Target, a predicted GNAT-family N-acyltransferase from Sphingobacteriaceae: MSVIEQIHPLVTRRLRQEVLYPNQPIEHVILKEDDNGLHFGLYDNNKLISVVSLFIEGTEAQFRKFATDRNYQGKGYGSTLLNFILTYTKEQGVLNIWCNARISAIKFYKKHGFAGIGNPFVNNDIEYIRMAKTLDL

Starting design, a 69-residue minibinder: MKKRKLLEVEINGKKLKTNAYPPYPLGDDRRSANFYDKETNIVYRALLKLTEKGELEVLGVEIAERVIQ

Predicted starting complex, target first:
């Protein structure tokens, strides 16, 4: 049985590190904004499978550090969590949601109605592109 | 913006406060919340029940994360 819950930002750190920055110390995955964010975890059979952190300002939202356990990727868990945050942010009156997506994830986000904006850029030797979606009423 | 009261619960004889938004709904009268204990660096995951009087009753608690620092 899977369930999505709001979690303390400290609960996000292990998946962030293991999935997004496996060769970096735990301090690398901490966001200064974490105390002001909304953090969600997807659990399946009481195991934390996927995490994401959401930052809402007015009608705009950014999500960051979206990470799904490597042994559970490609099985729909990431889509379930992403669809949850899309619904959640729409209910909060958000009009536009965006992230800085790794190039390897472009197809995943396009499947969910995101479009690339601007040119790819590099941060910490990883290539990204901004991906955004307008949330309809 | 509405004022939010921190949820305080007793876990293992210690009173802890949620650091986040109101307890998250799981359906019906069930909620979940995380409680961080700075002394032990443990985050607890609590299952809660919303009573008819609008109070929160702790149904169960487990460890969500042991923070290593």
């Amino acid at each position: 049985m899977s369930v999505i819950e709001q979690i303390h930002p400290l609960v996000t750190r292990r998946l962030r590190q293991e999935v997004l920055y496996p060769n970096q110390p735990i301090e690398h995955v901490i966001l200064k904004e974490d105390d002001n964010g909304l953090h969600f975890g997807l659990y399946d059979n009481n195991k934390l499978i996927s995490v994401v952190s959401l930052f809402i300002e007015g009608t705009e939202a950014q999500f960051r550090k979206f990470a799904t356990d490597r042994n559970y990727q490609g099985k729909g868990y990431g889509s379930t969590l992403l669809n949850f945050i899309l619904t959640y942010t729409k209910e909060q009156g958000v009009l536009n949601i965006w992230c800085n997506a790794r190039i390897s994830a472009i197809k995943f986000y396009k499947k969910h109605g995101f479009a690339g904006i601007g040119n790819p850029f590099v941060n910490n030797d990883i290539e990204y592109i901004r991906m955004a979606k307008t949330l309809d009423l | 913006m509405k004022k939010r009261k921190l949820l305080e619960v007793e876990i293992n004889g210690k009173k802890l406060k949620t650091n986040a938004y109101p307890p998250y709904p799981l359906g019906d009268d069930r909620r979940s919340a995380n409680f961080y204990d700075k002394e032990t660096n443990i985050v607890y995951r609590a299952l809660l029940k919303l009573t008819e009087k609008g109070e929160l009753e702790v149904l169960g608690v487990e460890i969500a994360e042991r923070v290593i620092q």

The site centers on the target's N-terminal stretch, where a strand carrying E5 and Q6 runs through a loop at I7 and H8 into a helix bearing L10 and V11. Target Y43, N46 and F84 lie nearby, and the binder meets this mixed polar and nonpolar surface mostly with side chains from its strands. Nothing here is measured: both the structures and the binding effects are computed. Each variant is built on the best design so far, called the template, and is compared with it.

Variant 1 pairs T18→S, in a binder loop, with L47→R on strand 5. Neither original residue keeps a contact with the target. The pair is predicted to stabilize the complex. The new residues make no lasting contact either, so the interface offers no explanation, and neither replacement can be credited alone. Both enter the template.

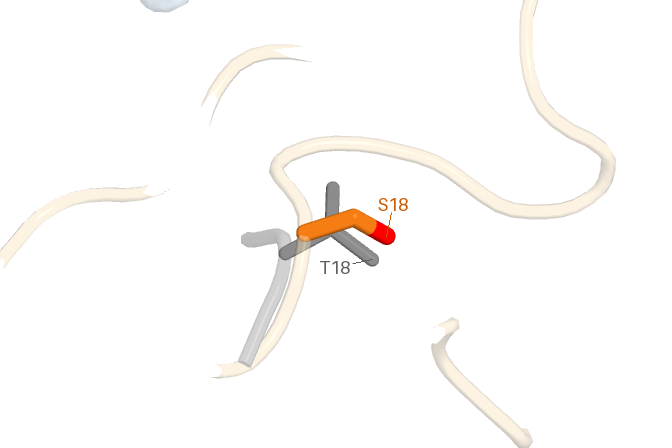
T18→S, with the old side chain in gray and the new one in orange; target residues, blue in the close-ups, are too distant to appear here. Dashes in these pictures mark polar contacts in a single prediction; the discussion ignores those that don't recur across predictions.

Variant 2 makes A64→E on strand 6, where the alanine only grazes target V11. Computed binding goes down, and the template keeps A64. The glutamate lies against target V11 and Y43 and hydrogen-bonds to that tyrosine, while binder V43 loses contact with target H8. The cost of partly burying a carboxylate may cancel what the new contacts offer.

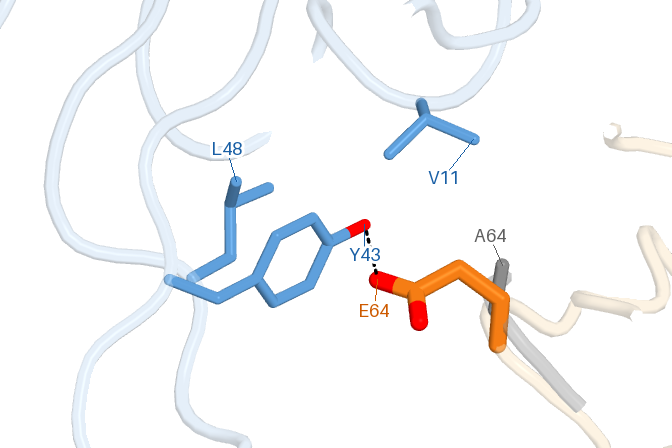
A64→E beside target V11, Y43 and L48.

Variant 3 combines N34→L on strand 4 with E62→R on strand 6. Binder N34 rests on target I7 and H8 and hydrogen-bonds to the H8 backbone, while binder E62 hydrogen-bonds to target N46. The replacements are predicted to destabilize the complex severely and are dropped. The binder can no longer be placed reliably. Leucine's side chain cannot make the amide's hydrogen bond, and arginine reverses the charge next to target N46, so either could be responsible.

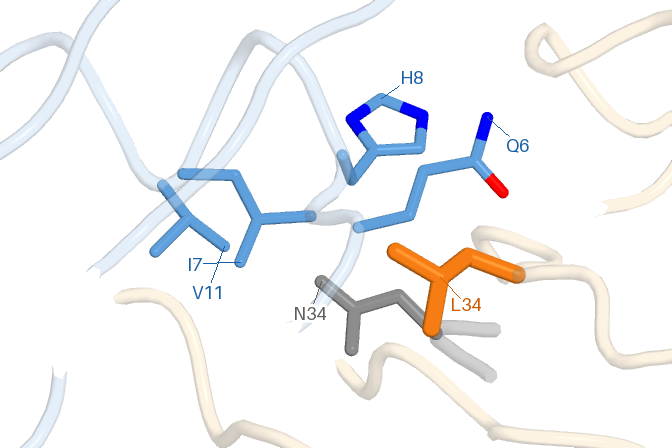
N34→L with target Q6, I7, H8 and V11.

Variant 4 is R45→G on strand 5. This arginine forms a salt bridge with target E5, leans on target Y43 and hydrogen-bonds to target N46. Computed binding falls steeply, so R45 stays. No dependable bound arrangement emerges. Glycine removes all of these side-chain interactions, and its flexibility may also loosen the strand.

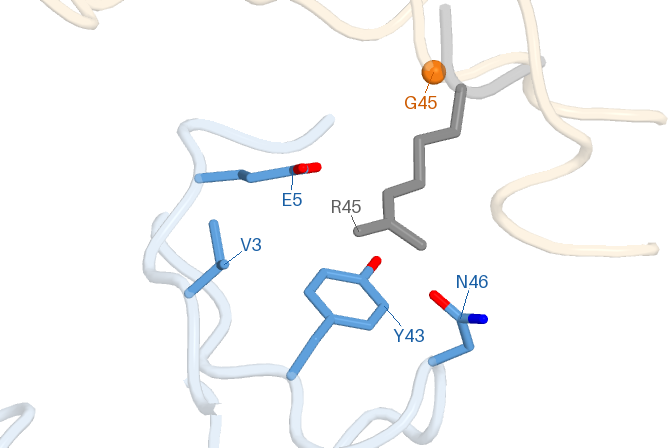
R45→G among target V3, E5, Y43 and N46.

Variant 5 carries Y24→R on strand 3 and Y36→H on strand 4. Binder Y24 lies against target E5, Q6 and F84, and binder Y36 against target H8 and L10. A large destabilization is predicted, and both tyrosines are retained. Binder R24 touches target Y88 in place of the old partners, whereas H36 still meets target H8 and L10. Binder A20 and Y21 pick up contacts with target Q6 and L38, respectively. Lost aromatic packing at position 24 is a plausible cause, but the smaller ring at 36 may contribute.

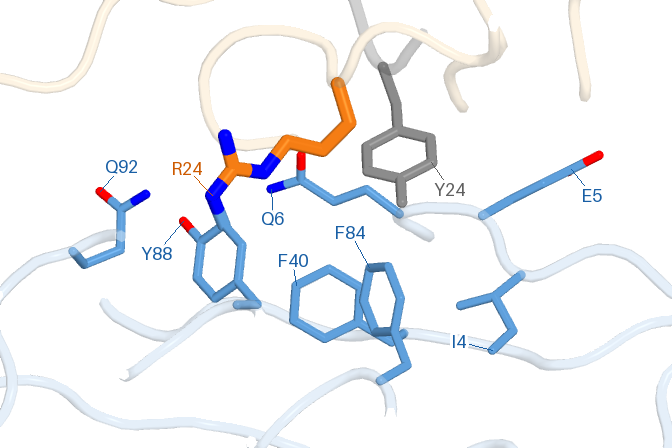
Y24→R with nearby target residues, including E5, Q6, F40, F84 and Y88.

Variant 6 introduces V43→N on binder strand 5, where the valine sits against target H8, L10 and V11. Computed binding goes down sharply, and the template is unchanged. The modelled docking becomes too uncertain to assign contacts. An amide probably pays heavily for shedding water against the target's leucine and valine side chains, which offer no hydrogen bonds in return.

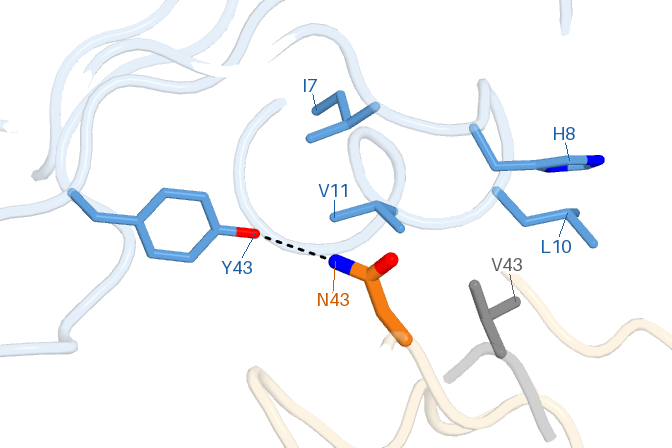
Binder V43→N facing target I7, H8, L10, V11 and Y43.

Variant 7 makes L56→F on strand 6, at a residue with no persistent target contact. Computed binding goes up, and F56 joins the template. The phenylalanine also stays off the target, but binder Y24 gains a contact with target F40. The larger side chain may adjust the binder's own packing and so alter how its face is presented.

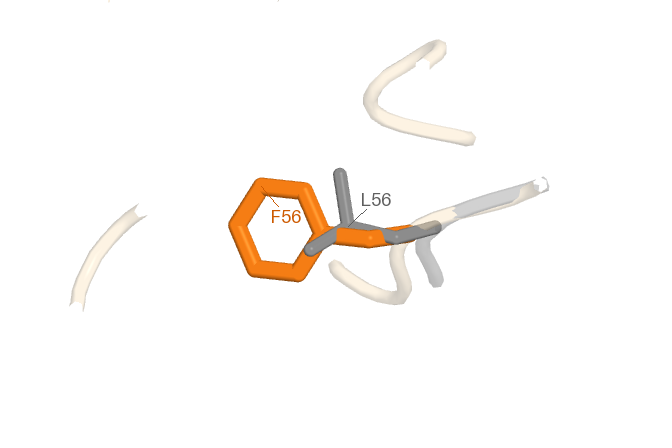
L56→F, with no target residue near enough to be drawn.

Variant 8 places P23→T in the loop just before binder Y24. The proline has no regular partner on the target. This replacement is predicted to destabilize the complex and is not kept. The threonine hydrogen-bonds to target Q6 and binder L26 reaches target V3, while binder Y24 gains target Y88 but loses E5. Proline's rigidity may help hold the neighboring tyrosine in place.

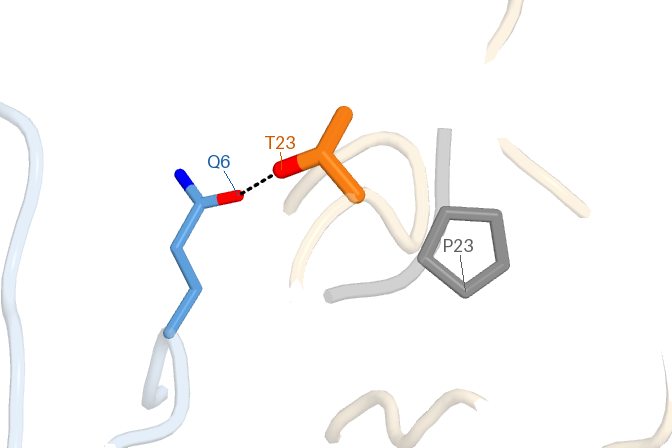
P23→T near target Q6, with the old binder laid onto the new pose.

Variant 9 changes neighbors on strand 6, E65→W and R66→L. Binder E65 contacts target V11 and forms a salt bridge with target R14, which binder R66 only brushes. Computed binding drops far below that of the template, and neither replacement is adopted. No convincing placement of the binder is found. Trading the salt bridge for a bulky indole is a likely cost, though it cannot be separated from the effect of the leucine.

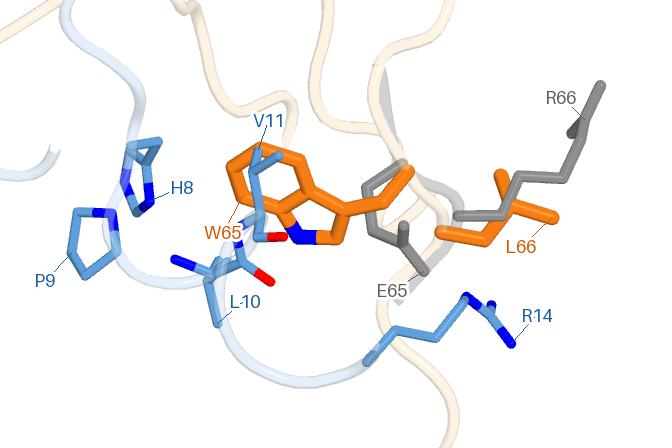
E65→W and R66→L laid onto the earlier design's pose, with target H8, P9, L10, V11 and R14.

Variant 10 returns to binder position 43 with V43→Y. In the current template, the valine nestles against target L10 and V11. The complex is predicted to be strongly destabilized, so valine remains. The bound geometry is again unresolved. Tyrosine is probably too large for the space, and together with the asparagine result this suggests a need for a side chain both compact and nonpolar.

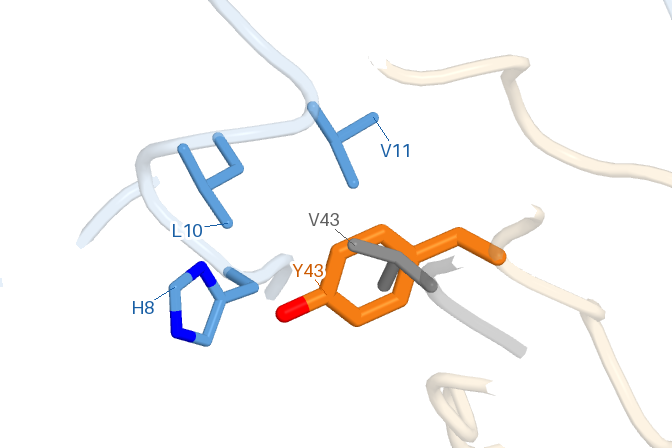
Binder V43→Y with target H8, L10 and V11.

Variant 11 repeats A64→E, now on the template containing F56. The alanine still makes only glancing contact with target V11. Computed binding is essentially unchanged, and A64 is kept. The glutamate again meets target V11 and Y43, with a hydrogen bond to the latter. Binder N19 gains a hydrogen bond to the target Q6 backbone and binder R47 a salt bridge to target E5, but binder E65 comes away from target V11. On both templates, the added interactions seem to be offset by other costs.

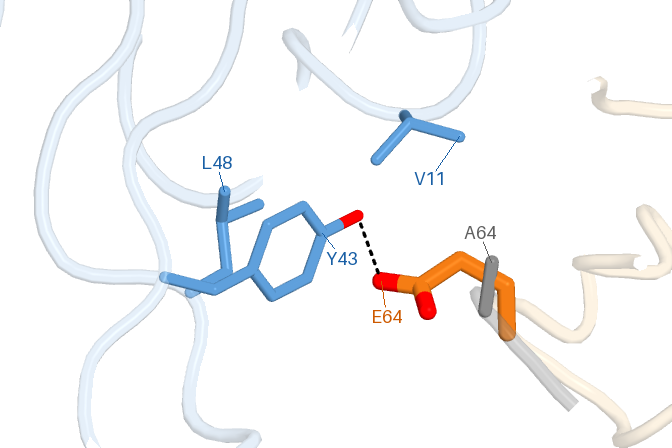
A64→E on the later template, with target V11, Y43 and L48.

Variant 12 joins S32→A on strand 4 to I68→V in the C-terminal loop. The serine sits against target E5, and the isoleucine lightly touches target R14. Together they are predicted to destabilize the complex greatly, and both are discarded. Binder A32 still reaches target E5, but V68 has no lasting contact, and binder Y24 loses target E5, Q6 and F40. That disruption may account for the drop, although which replacement causes it is unclear.

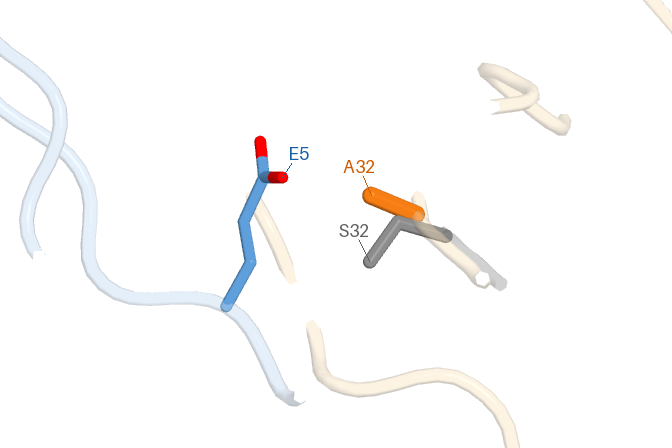
S32→A next to target E5.

Variant 13 combines N12→D, in a binder loop without stable target contact, and A64→V, where the alanine skims target V11. Computed binding goes down by a wide margin, leaving the template as it is. Neither new residue holds on to the target, and the hydrogen bond from binder E62 to target N46 disappears. A branched side chain might shift strand 6, or the new charge might act indirectly; the contacts do not settle it.

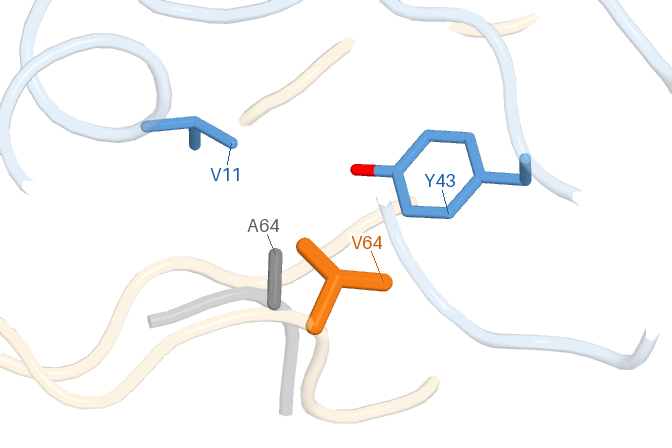
A64→V with target V11 and Y43.

Variant 14 shortens a loop residue that rests on target L10, through V67→A. Predicted stability stays about level, and the template keeps V67. The alanine still touches target L10, which suggests that a methyl group is enough for this contact.

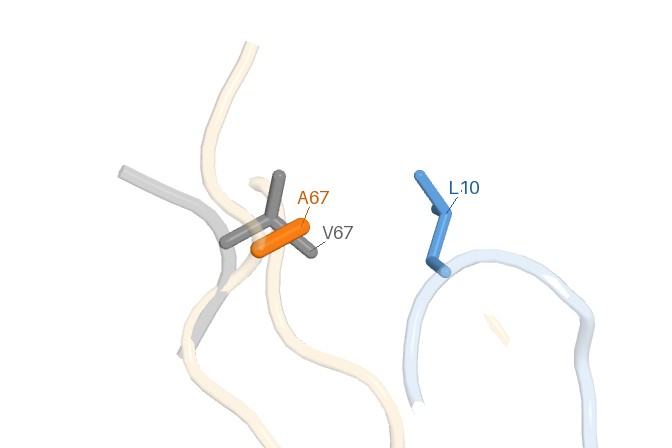
V67→A beside target L10.

Variant 15 makes Y36→I alone, replacing the ring that covers target H8 and L10. The result is a large fall in computed binding, and the tyrosine stays. Isoleucine touches the same target residues, but binder E62 loses its hydrogen bond to target N46. A branched aliphatic chain probably cannot reproduce the fit of a broad, flat ring.

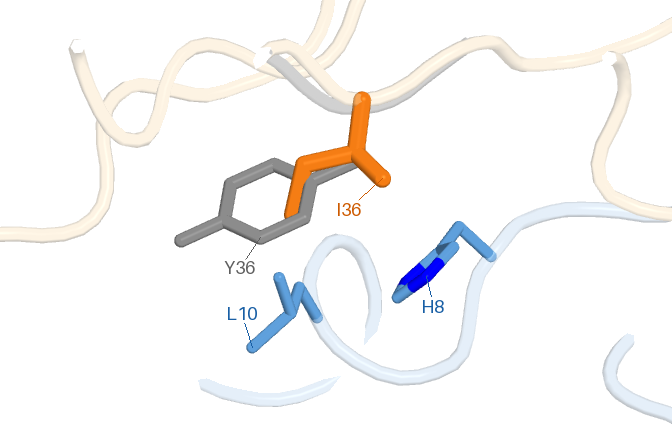
Y36→I against target H8 and L10.

Variant 16 is S32→T, at the serine that abuts target E5. Computed binding holds steady, and S32 is retained. Threonine keeps the same contact, so there appears to be room for an extra methyl group. It also preserves the hydroxyl, but whether that matters is unknown, since alanine appears here only alongside another replacement.

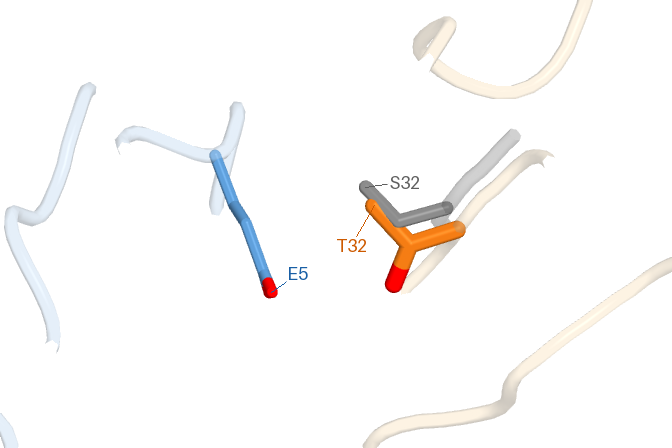
S32→T with target E5.

Variant 17 alters the binder's N-terminus with M1→Y. The methionine makes no sustained contact with the target. The replacement is predicted to stabilize the complex and is carried into the template. The tyrosine just grazes target N36, while the backbone of binder R66 gains a hydrogen bond to target R14. So light a touch explains little, and a small shift in how the binder sits may matter more.

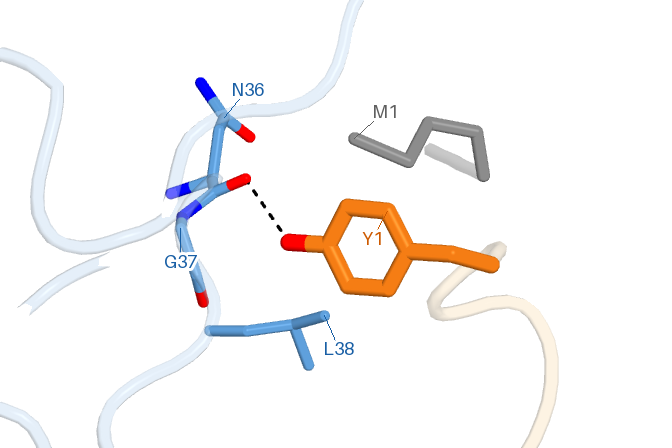
M1→Y near target N36, G37 and L38, with the old binder laid onto the new pose.

Variant 18 makes R45→M, at the arginine that still engages target E5, Y43 and N46. Computed binding plunges, and arginine is kept. The binder has no well-defined position on the target. Methionine offers a long side chain yet, like glycine, cannot stand in for arginine, which points to the charged, hydrogen-bonding guanidinium as the important part.

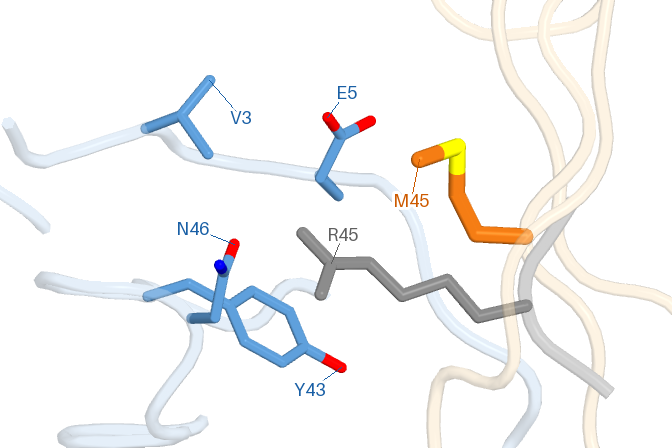
R45→M among target V3, E5, Y43 and N46.

Variant 19 pairs E62→Y with R66→E on strand 6. Binder E62 hydrogen-bonds to target N46, and binder R66 has its backbone hydrogen bond to target R14. The pair is predicted to destabilize the complex and is left out. Neither new residue maintains a target contact, and binder N19 loses a hydrogen bond to the target I7 backbone, though binder V67 now reaches target R13. The lost hydrogen bonds probably outweigh that gain, with each replacement's share unknown.

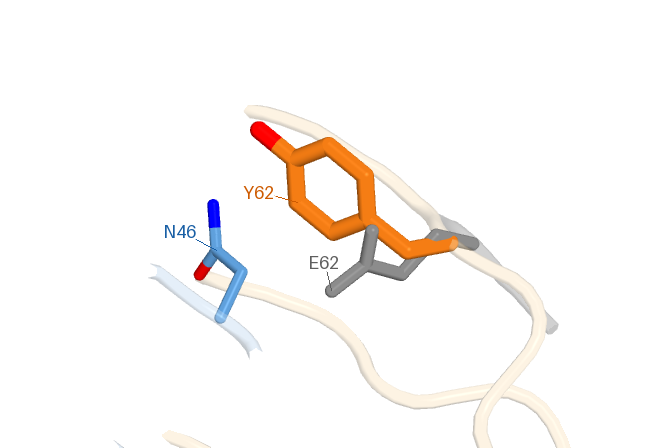
E62→Y beside target N46.

The best design overall is variant 17, which carries T18→S, L47→R, L56→F and M1→Y: YKKRKLLEVEINGKKLKSNAYPPYPLGDDRRSANFYDKETNIVYRARLKLTEKGEFEVLGVEIAERVIQ

Its computed binding is far above that of the starting design, and its interface is modelled with confidence. None of the retained replacements makes a firm target contact, so their benefit is probably indirect. Compared with the start, binder Y24 also reaches target F40, L26 meets target E5, and N19 bonds to the target I7 backbone. Binder E65, R66 and I68 now engage target R14, with I68 also touching target R13 and I26.

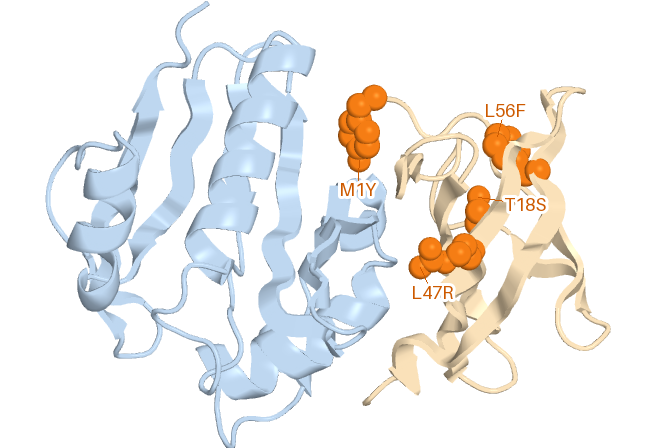
The final complex, with the target in pale blue, the binder in pale orange and the side chains that differ from the start as orange spheres.

For this target, the predictions favor a binder with arginine at 45 to link target E5, Y43 and N46, a compact nonpolar residue at 43 against target L10 and V11, and tyrosine at 36 over target H8 and L10. On the less direct evidence of paired replacements, they also favor an aromatic ring at 24, asparagine at 34 for the target H8 backbone, and glutamates at 62 and 65 for target N46 and R14. Threonine is tolerated at binder position 32 and alanine at 67, while proline is preferred to threonine at 23. The predictions argue against removing the charge at 45, putting a polar or bulky group at 43, giving up the ring at 36, or enlarging A64 merely to add contacts. They favor keeping the central contacts intact and seeking gains at positions outside them.